Side-chain preferences of an antibody Fv against the cyanophage Pam3 baseplate plug gp18 domain

The target is a cyanophage baseplate Pam3 plug gp18 domain-containing protein, or possibly one domain of it. Its site for the antibody Fv combines strands and loops with the N-terminus and a C-terminal helix.

Target sequence: MKGIPLKPVPSQTLSVLLNGQNCQISVFQKSTGVYLDLYLNNSPIVSAVLCHDRVRLVRSDYLGFVGDLTFVDTQGHADPEYTGLGSRFVLAYMEPLEL

Starting Fv: VH: EVQLVESGGGLVQPGGSLRLSCAASGFTFSDHQMNWVRQAPGKGLEWVGEIRNKAKGYTTHYAESVKGRFTISRDDSKNSLYLQMNSLKTEDTAVYYCARLPRGLYDFFSKDYYQSPWGQGTTVTVSS VL: DIVMTQTPLSLSVTPGQPASISCKSSQSLQAIPNIYDLNWVLQKPGQSPQRLIYEGSKRSSGVPDRFSGSGSGTDFTLKISRVEAEDVGVYYCMQYKELATFGQGTKLEIK

Backbone model:
């Protein structure tokens, strides 16, 4: 399991290599919670998925993404919010063998 | 309430056999891997072995000290874990605990991942 | 096998004073930043083990906030800010990155 660095800001987009996959991830705060977009090679995999503590974000063999993503509250059981991104709330990537 | 209750302990001669049982309640037993941990008199905790859930093929792993002599099994329909102990030695004398322990990411996404129940233990004495 | 080494093996503390127990692993237990595959377990006299701390630093339900776990990679510490009589027993660290292994235990006694 690998942590993806985030900043404690309301909206951010980053590029990251995950198991040889060229990914773009957008993480953005709305009034109802933190949402995530995932692109693989400029193609959308998931869009505006509501993030919960320890809930798999992609959950799909059929979407062509290898592995999965989740948020983790390192201090409790709360869903992520932007002021804790990159510290209390960690975005994690899991390899297929880890699942 | 989450509970694990061991039974089947007793006095047995070296070379003998004994079967321990563990009854689970208060959680979805079939979703979780299970463990046996033992403690010899005056000693620390020693992991004995694990059995994984159905999704992981019910695979088992054992400490070297018991491999080939002990067999872990489970019956998900009865919420029960078992330890078959054969060719018992005096050094197998211990309190045996049934426990739900994590392993890597195994329980990471479970709704009850924060639970780690232990039973009260059952005493096995191997003595001539 | 991942080896877990605890220090001290025995600790005698005056009530109200702090206590600190160290656990070192032979390999990193980090899963992600601030999450480690490490539990702290207490066995009170005459009782079965009970988990105090999980994932390196999270308190189990019902564990007083005077208990805290910290650490990085291979070095972990359990602290009790003010020891009480009910805290006596043997403390174990346990890793679960691989097949479970325990430290040797640290016996905590009251002076």
């Amino acid at each position: 399991m690998k942590g993806i660095p985030l900043k404690p800001v309301p909206s951010q987009t980053l590029s990251v290599l995950l198991n040889g996959q060229n990914c773009q991830i957008s993480v953005f705060q709305k009034s109802t919670g933190v949402y995530l977009d995932l692109y693989l090679n400029n193609s959308p995999i998931v869009s505006a998925v509501l993030c919960h503590d320890r809930v798999r974000l992609v959950r799909s063999d059929y979407l062509g993404f290898v592995g999965d993503l989740t948020f983790v509250d390192t201090q409790g059981h709360a869903d992520p919010e932007y002021t804790g991104l990159g510290s209390r709330f960690v975005l994690a990537y899991m390899e297929p063998l880890e699942l | 309430e989450v509970q694990l209750v061991e039974s089947g302990g007793g006095l047995v001669q070296p070379g003998g056999s004994l079967r321990l049982s563990c009854a689970a309640s208060g959680f979805t037993f079939s979703d979780h891997q299970m463990n046996w941990v033992r403690q010899a008199p005056g000693k620390g905790l020693e992991w004995v072995g694990e059995i994984r859930n159905k999704a992981k093929g019910y695979t088992t792993h054992y400490a070297e000290s018991v491999k080939g002599r002990f067999t872990i099994s489970r019956d998900d329909s009865k919420n029960s874990l078992y330890l078959q102990m054969n060719s018992l030695k005096t050094e197998d004398t211990a309190v045996y605990y049934c426990a739900r322990l994590p392993r890597g990411l195994y329980d990471f996404f479970s709704k009850d991942y924060y639970q780690s129940p232990w039973g009260q233990g059952t005493t096995v004495t191997v003595s001539s | 096998d991942i080896v877990m080494t605890q220090t001290p093996l025995s600790l005698s503390v005056t009530p109200g004073q702090p206590a600190s127990i160290s656990c070192k692993s032979s390999q990193s237990l980090q899963a992600i930043p601030n999450i480690y595959d490490l539990n702290w377990v207490l066995q009170k006299p005459g009782q079965s083990p009970q988990r105090l701390i999980y994932e390196g630093s999270k308190r189990s339900s019902g564990v007083p906030d005077r208990f805290s776990g910290s650490g990085s990679g291979t070095d972990f510490t359990l602290k009790i800010s003010r020891v009480e009589a009910e805290d006596v027993g043997v403390y174990y660290c346990m890793q679960y990155k691989e097949l479970a292994t325990f430290g040797q235990g640290t016996k905590l006694e009251i002076k």

Heavy- and light-chain residues carry the prefixes H: and L:, target residues carry none, and numbering is sequential along each chain. Initially, CDR-H3 lays nonpolar and aromatic side chains around Met1, Arg54 and Met94, CDR-L1 covers Val72, Thr74, Val90 and Ala92, and CDR-L2 meets Arg54 and the Asp73–Gly76 loop.

All structures and outcomes here are computed, not measured. Each step is compared with the reference, the best design so far.

Step 1. With L:p.Ala31Gly included, the binder is predicted to track the reference closely. Both residues only graze Met1 from CDR-L1, so the methyl group seems to contribute little here. Alanine stays.

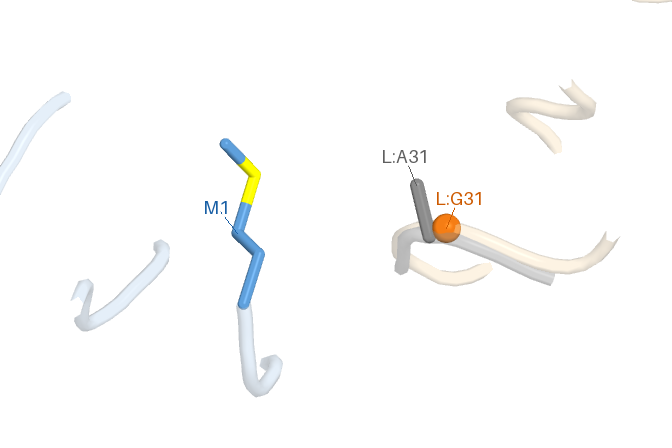
L:p.Ala31Gly beside Met1, with the old side chain gray, the new one orange and target residues blue. These views use one predicted model apiece and draw its polar contacts as dashes; the text follows the consensus of the predictions, so the two can differ.

Step 2. L:p.Lys58Leu weakens predicted binding and is dropped. Although close to the like-charged Arg54, this CDR-L2 lysine hydrogen-bonds to the backbone of Asp73 and Gly76 and lies along Thr74, Gln75 and Gly76. Leucine keeps only the Gln75 contact, and losing the donor probably outweighs any relief from repulsion.

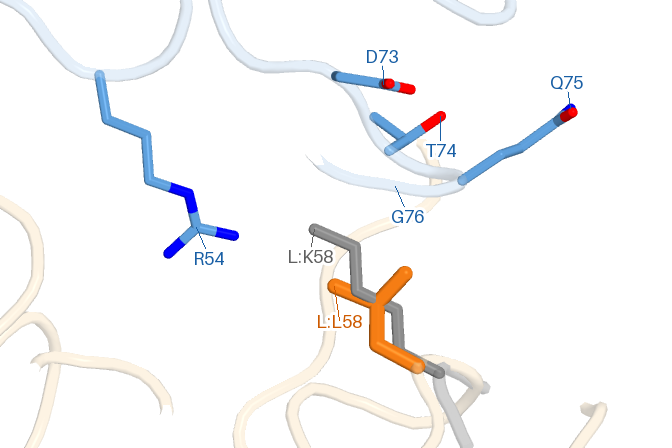
L:p.Lys58Leu with Arg54 and Asp73 through Gly76.

Step 3. For the H:p.Tyr113Arg variant, computed binding strength persists. The CDR-H3 tyrosine rests against Arg54 and His77 and hydrogen-bonds to the latter. Arginine gives up His77 and brings positive charge against Arg54, but forms a salt bridge with Asp53 that plausibly compensates. Tyrosine is retained.

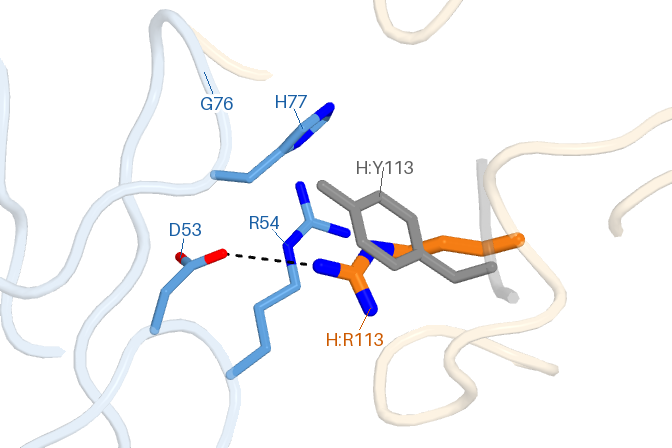
H:p.Tyr113Arg with Asp53, Arg54 and His77.

Step 4. When H:p.Tyr106Gln is modelled, the complex is stabilized, and the variant becomes the reference. Neither residue at this CDR-H3 position touches the target consistently, so the contacts do not explain the gain.

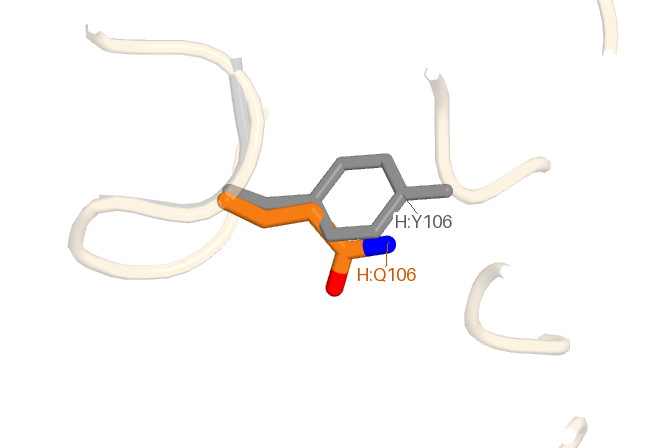
H:p.Tyr106Gln, with no target residue near enough to draw.

Step 5. It would seem that H:p.Leu105Pro + L:p.Asp37Tyr leaves predicted affinity higher, and both mutations are carried forward. In CDR-H3, proline keeps the leucine's contact with Glu98 but loses Met1 and Met94, while H:Phe108 gains Met94. In CDR-L1, tyrosine brushes Met1, where aspartate has no lasting contact. Proline may stiffen the loop and tyrosine may suit the nonpolar surroundings, but neither can be credited alone.

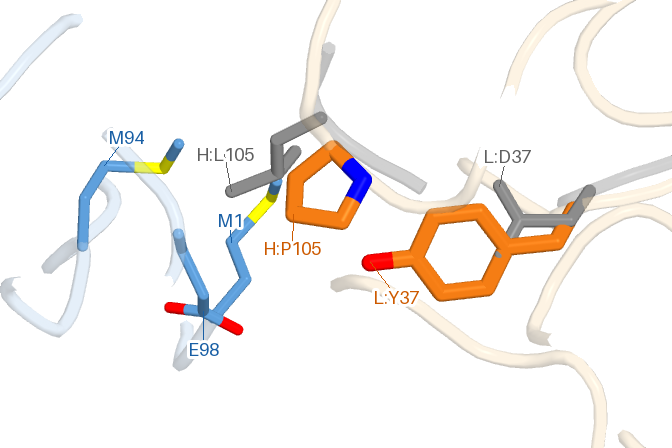
H:p.Leu105Pro + L:p.Asp37Tyr with Met1, Met94 and Glu98.

Step 6. Upon H:p.Tyr113Asn + L:p.Ile32His, the complex is expected to form far less readily, and the pair is rejected. In the reference, H:Tyr113 engages Arg54 and His77, while L:Ile32 of CDR-L1 nestles among Met1, Lys2, Gly3, Val72, Val90 and Ala92. The variant cannot be placed reliably, so its contacts are unknown. Polar histidine may fit that largely hydrophobic patch poorly, but the shorter asparagine could also be responsible.

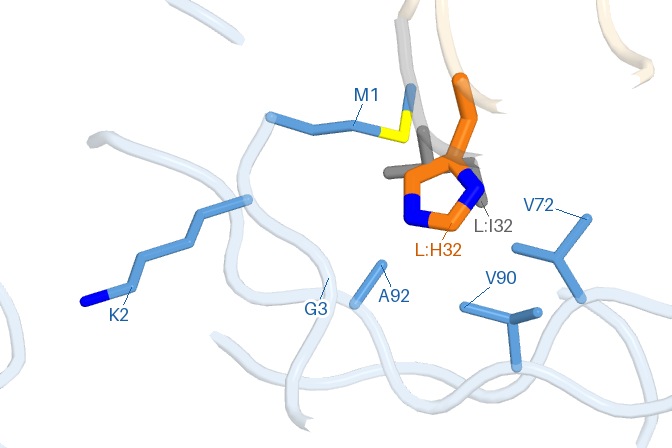
L:p.Ile32His with Met1, Val72, Val90 and Ala92.

Step 7. With H:p.Phe108Trp included, the binder is expected to roughly match the reference, which stands. Both CDR-H3 rings contact Met1, Arg54 and Val72. Tryptophan loses Met94, H:Tyr113 loses its Arg54 contact and His77 hydrogen bond, and L:Ile32 leaves Lys2. New packing of H:Pro105 against Met1 and Met94 may balance these losses.

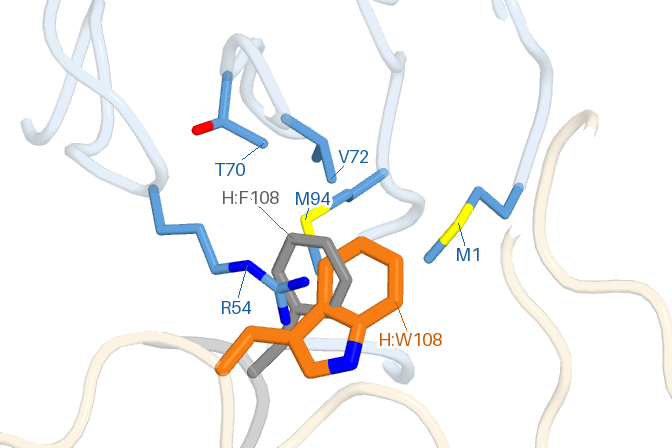
H:p.Phe108Trp with Met1, Arg54, Val72 and Met94.

Step 8. H:p.Tyr113Lys greatly weakens modelled binding and is discarded. Like arginine in step 3, lysine abandons His77 and sets a positive charge beside Arg54, but it makes no salt bridge with Asp53. Uncompensated repulsion is a likely cause, although the two mutations are made on different references.

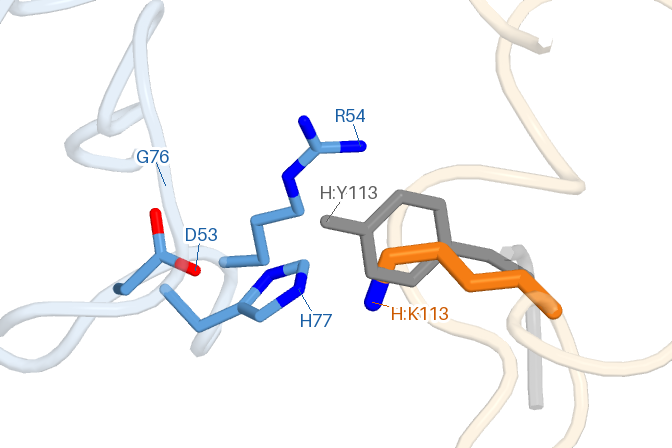
H:p.Tyr113Lys with Asp53, Arg54 and His77.

Step 9. For the H:p.Phe108Tyr variant, predicted binding strength shrinks, so phenylalanine stays. Tyrosine holds Met1 and Arg54 but loses Val72 and Met94, suggesting that a hydroxyl is unwelcome on this nonpolar surface. H:Pro105 reaches Met94, and H:Lys56 of CDR-H2 hydrogen-bonds to the Leu97 backbone, evidently without making up the difference.

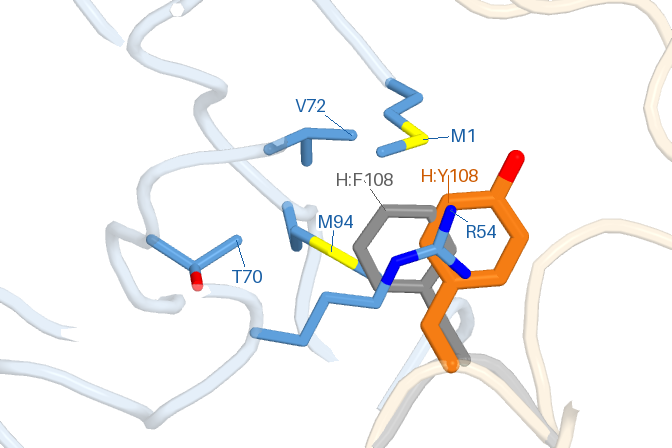
H:p.Phe108Tyr with Met1, Arg54, Val72 and Met94.

Step 10. When L:p.Lys58His is modelled, the complex is strongly destabilized, and lysine is kept. Histidine touches Thr74 and hydrogen-bonds to its backbone, but forfeits Gln75 and the bonds to Asp73 and Gly76. It probably lacks the reach to span the loop as lysine does.

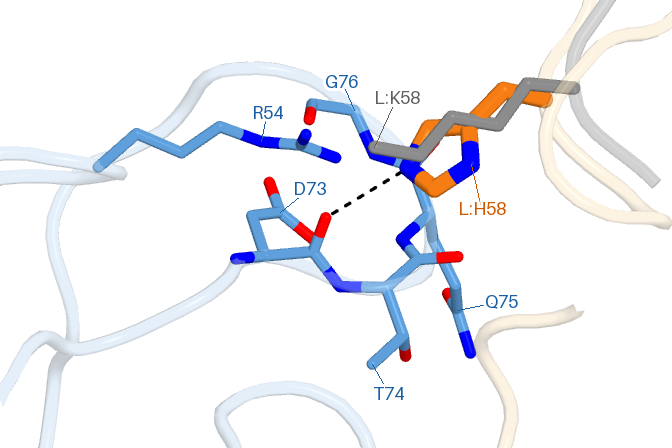
L:p.Lys58His with Arg54 and Asp73 through Gly76.

Step 11. It would seem that H:p.Phe108Trp + L:p.Lys58His leaves computed affinity about where it is, and the reference is unchanged. Histidine again bonds to the Thr74 backbone, and tryptophan again loses Met94. H:Tyr114 gains a hydrogen bond to Arg54, H:Pro105 meets Met1, and H:Gln106 replaces H:Phe109 against Leu99, while H:Tyr113 loses its Arg54 contact and His77 bond. Tryptophan, neutral alone, thus appears to offset the histidine penalty, perhaps by rearranging CDR-H3.

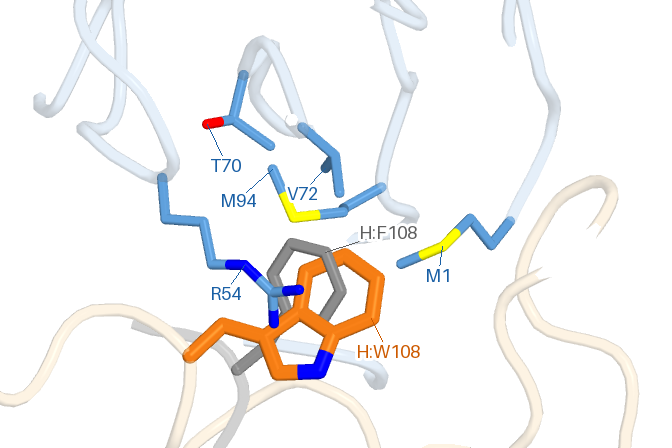
H:p.Phe108Trp with Met1, Arg54, Thr70, Val72 and Met94.

Step 12. Upon L:p.Asn34Thr, the complex is predicted to form much less readily, so asparagine remains. The CDR-L1 asparagine sits against Thr74, which threonine scarcely reaches, and neighbouring L:Ile35 loses Val72. Branching close to the backbone may disturb how this loop lies.

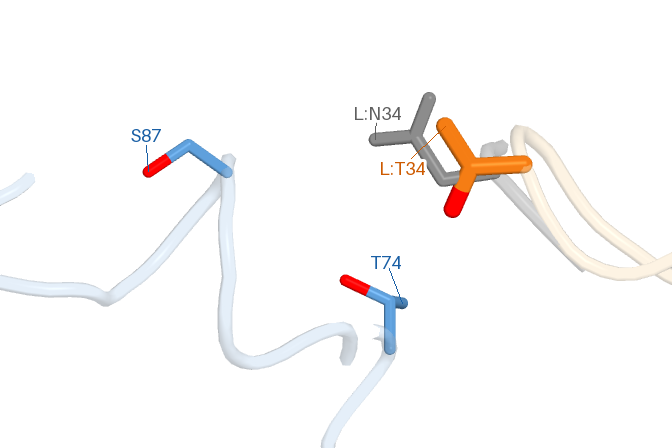
L:p.Asn34Thr with Thr74 and Ser87.

Step 13. With L:p.Asn34Gln included, the binder is predicted to keep level with the reference, and the mutation is not adopted. Glutamine preserves the Thr74 contact and adds a hydrogen bond to the Ser87 backbone, without net benefit. An amide of either length seems acceptable.

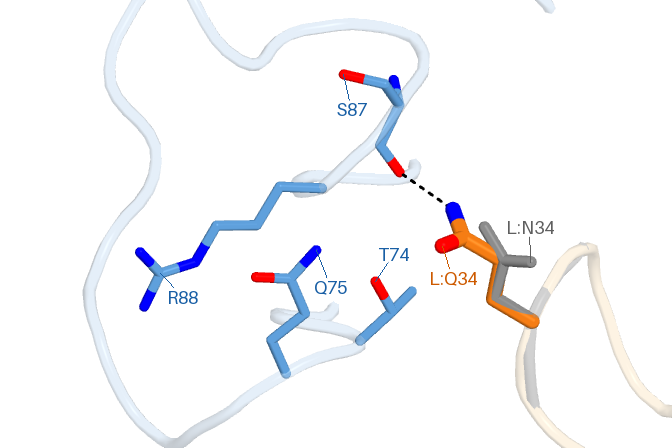
L:p.Asn34Gln with Thr74, Gln75, Ser87 and Arg88.

Step 14. L:p.Ile35Leu strengthens predicted binding and enters the reference. Isoleucine at this CDR-L1 position contacts Val72 and Thr74, and leucine only Thr74, so its own contacts do not account for the gain. Moving the branch outward may let the loop settle better, and in the new reference L:Asn34 hydrogen-bonds to the Ser87 backbone.

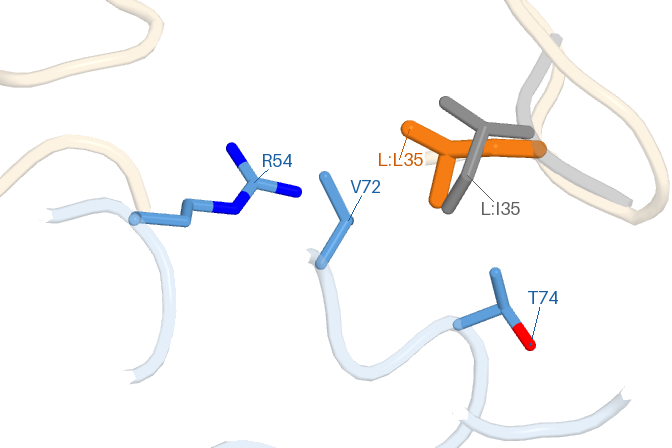
L:p.Ile35Leu with Arg54, Val72 and Thr74.

Step 15. For the L:p.Leu35Trp variant, computed binding strength falls, and leucine stays. The bulky ring contacts Met1 instead of Thr74, H:Tyr113 parts from His77, and L:Asn34 loses its Ser87 bond. Fresh contacts of H:Pro105 with Met94, H:Tyr114 with His77 and L:Pro33 with Val90 apparently fail to compensate.

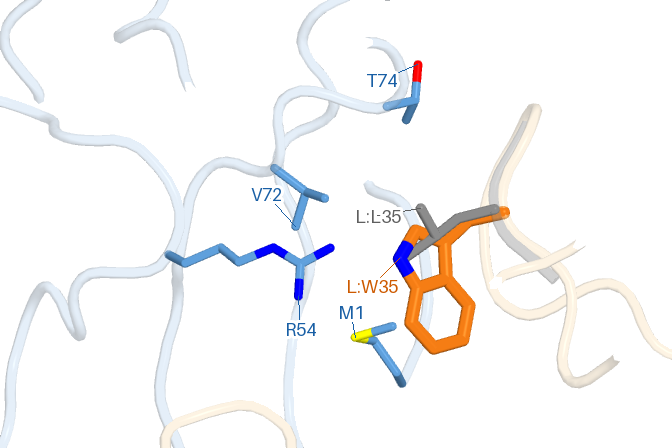
L:p.Leu35Trp with Met1, Arg54, Val72 and Thr74.

Step 16. When L:p.Leu35Thr is modelled, the complex is destabilized, and the mutation is set aside. Smaller and more polar than leucine, threonine only skims Val72 and Thr74. L:Pro33 gains Val90, but the L:Asn34 bond to Ser87 and the packing of H:Tyr113 against His77 disappear. The position seems to suit a medium-sized aliphatic side chain.

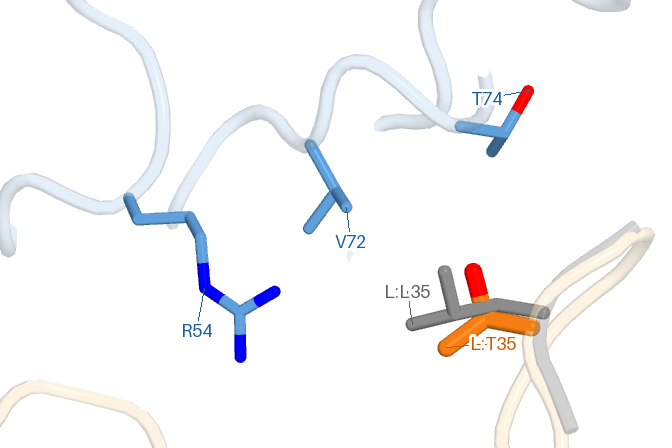
L:p.Leu35Thr with Arg54, Val72 and Thr74.

The best design overall is that of step 14, carrying H:p.Leu105Pro + H:p.Tyr106Gln + L:p.Ile35Leu + L:p.Asp37Tyr. It is predicted to bind far better than the starting Fv, and its interface is modelled with confidence.

Final Fv: VH: EVQLVESGGGLVQPGGSLRLSCAASGFTFSDHQMNWVRQAPGKGLEWVGEIRNKAKGYTTHYAESVKGRFTISRDDSKNSLYLQMNSLKTEDTAVYYCARLPRGPQDFFSKDYYQSPWGQGTTVTVSS VL: DIVMTQTPLSLSVTPGQPASISCKSSQSLQAIPNLYYLNWVLQKPGQSPQRLIYEGSKRSSGVPDRFSGSGSGTDFTLKISRVEAEDVGVYYCMQYKELATFGQGTKLEIK

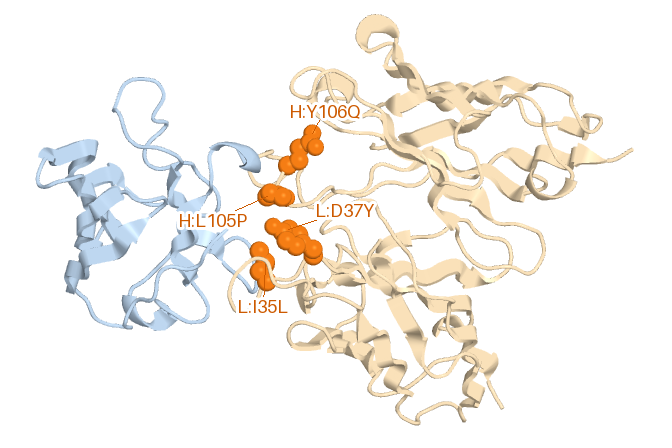
The whole final complex, with the target pale blue, the binder pale orange and side chains that differ from the start as orange spheres.

Against this target, the predictions favor a hydrophobic centre with hydrogen bonds around it. L:Ile32 covers the N-terminus, Val72, Val90 and Ala92, while H:Phe108 and H:Phe109 lie across Arg54 and Met94, and L:Glu55 forms a salt bridge with Arg54. The case for H:Phe109 and L:Glu55 rests on contacts alone, and L:Ile32 is changed only in a pair. H:108 accepts phenylalanine or tryptophan, and L:35 does best with leucine. Around this centre, the models favor an amide at L:34, lysine at L:58 for the Asp73–Gly76 backbone, and tyrosine at H:113, where arginine is also tolerated. They further favor H:Gln106 and the pairing of H:Pro105 with L:Tyr37, despite little direct contact.

The predictions disfavor tyrosine at H:108, lysine at H:113, threonine at L:34, tryptophan or threonine at L:35, and H:Asn113 combined with L:His32. Leucine or histidine alone at L:58 is also best avoided, although histidine is tolerated alongside H:Trp108.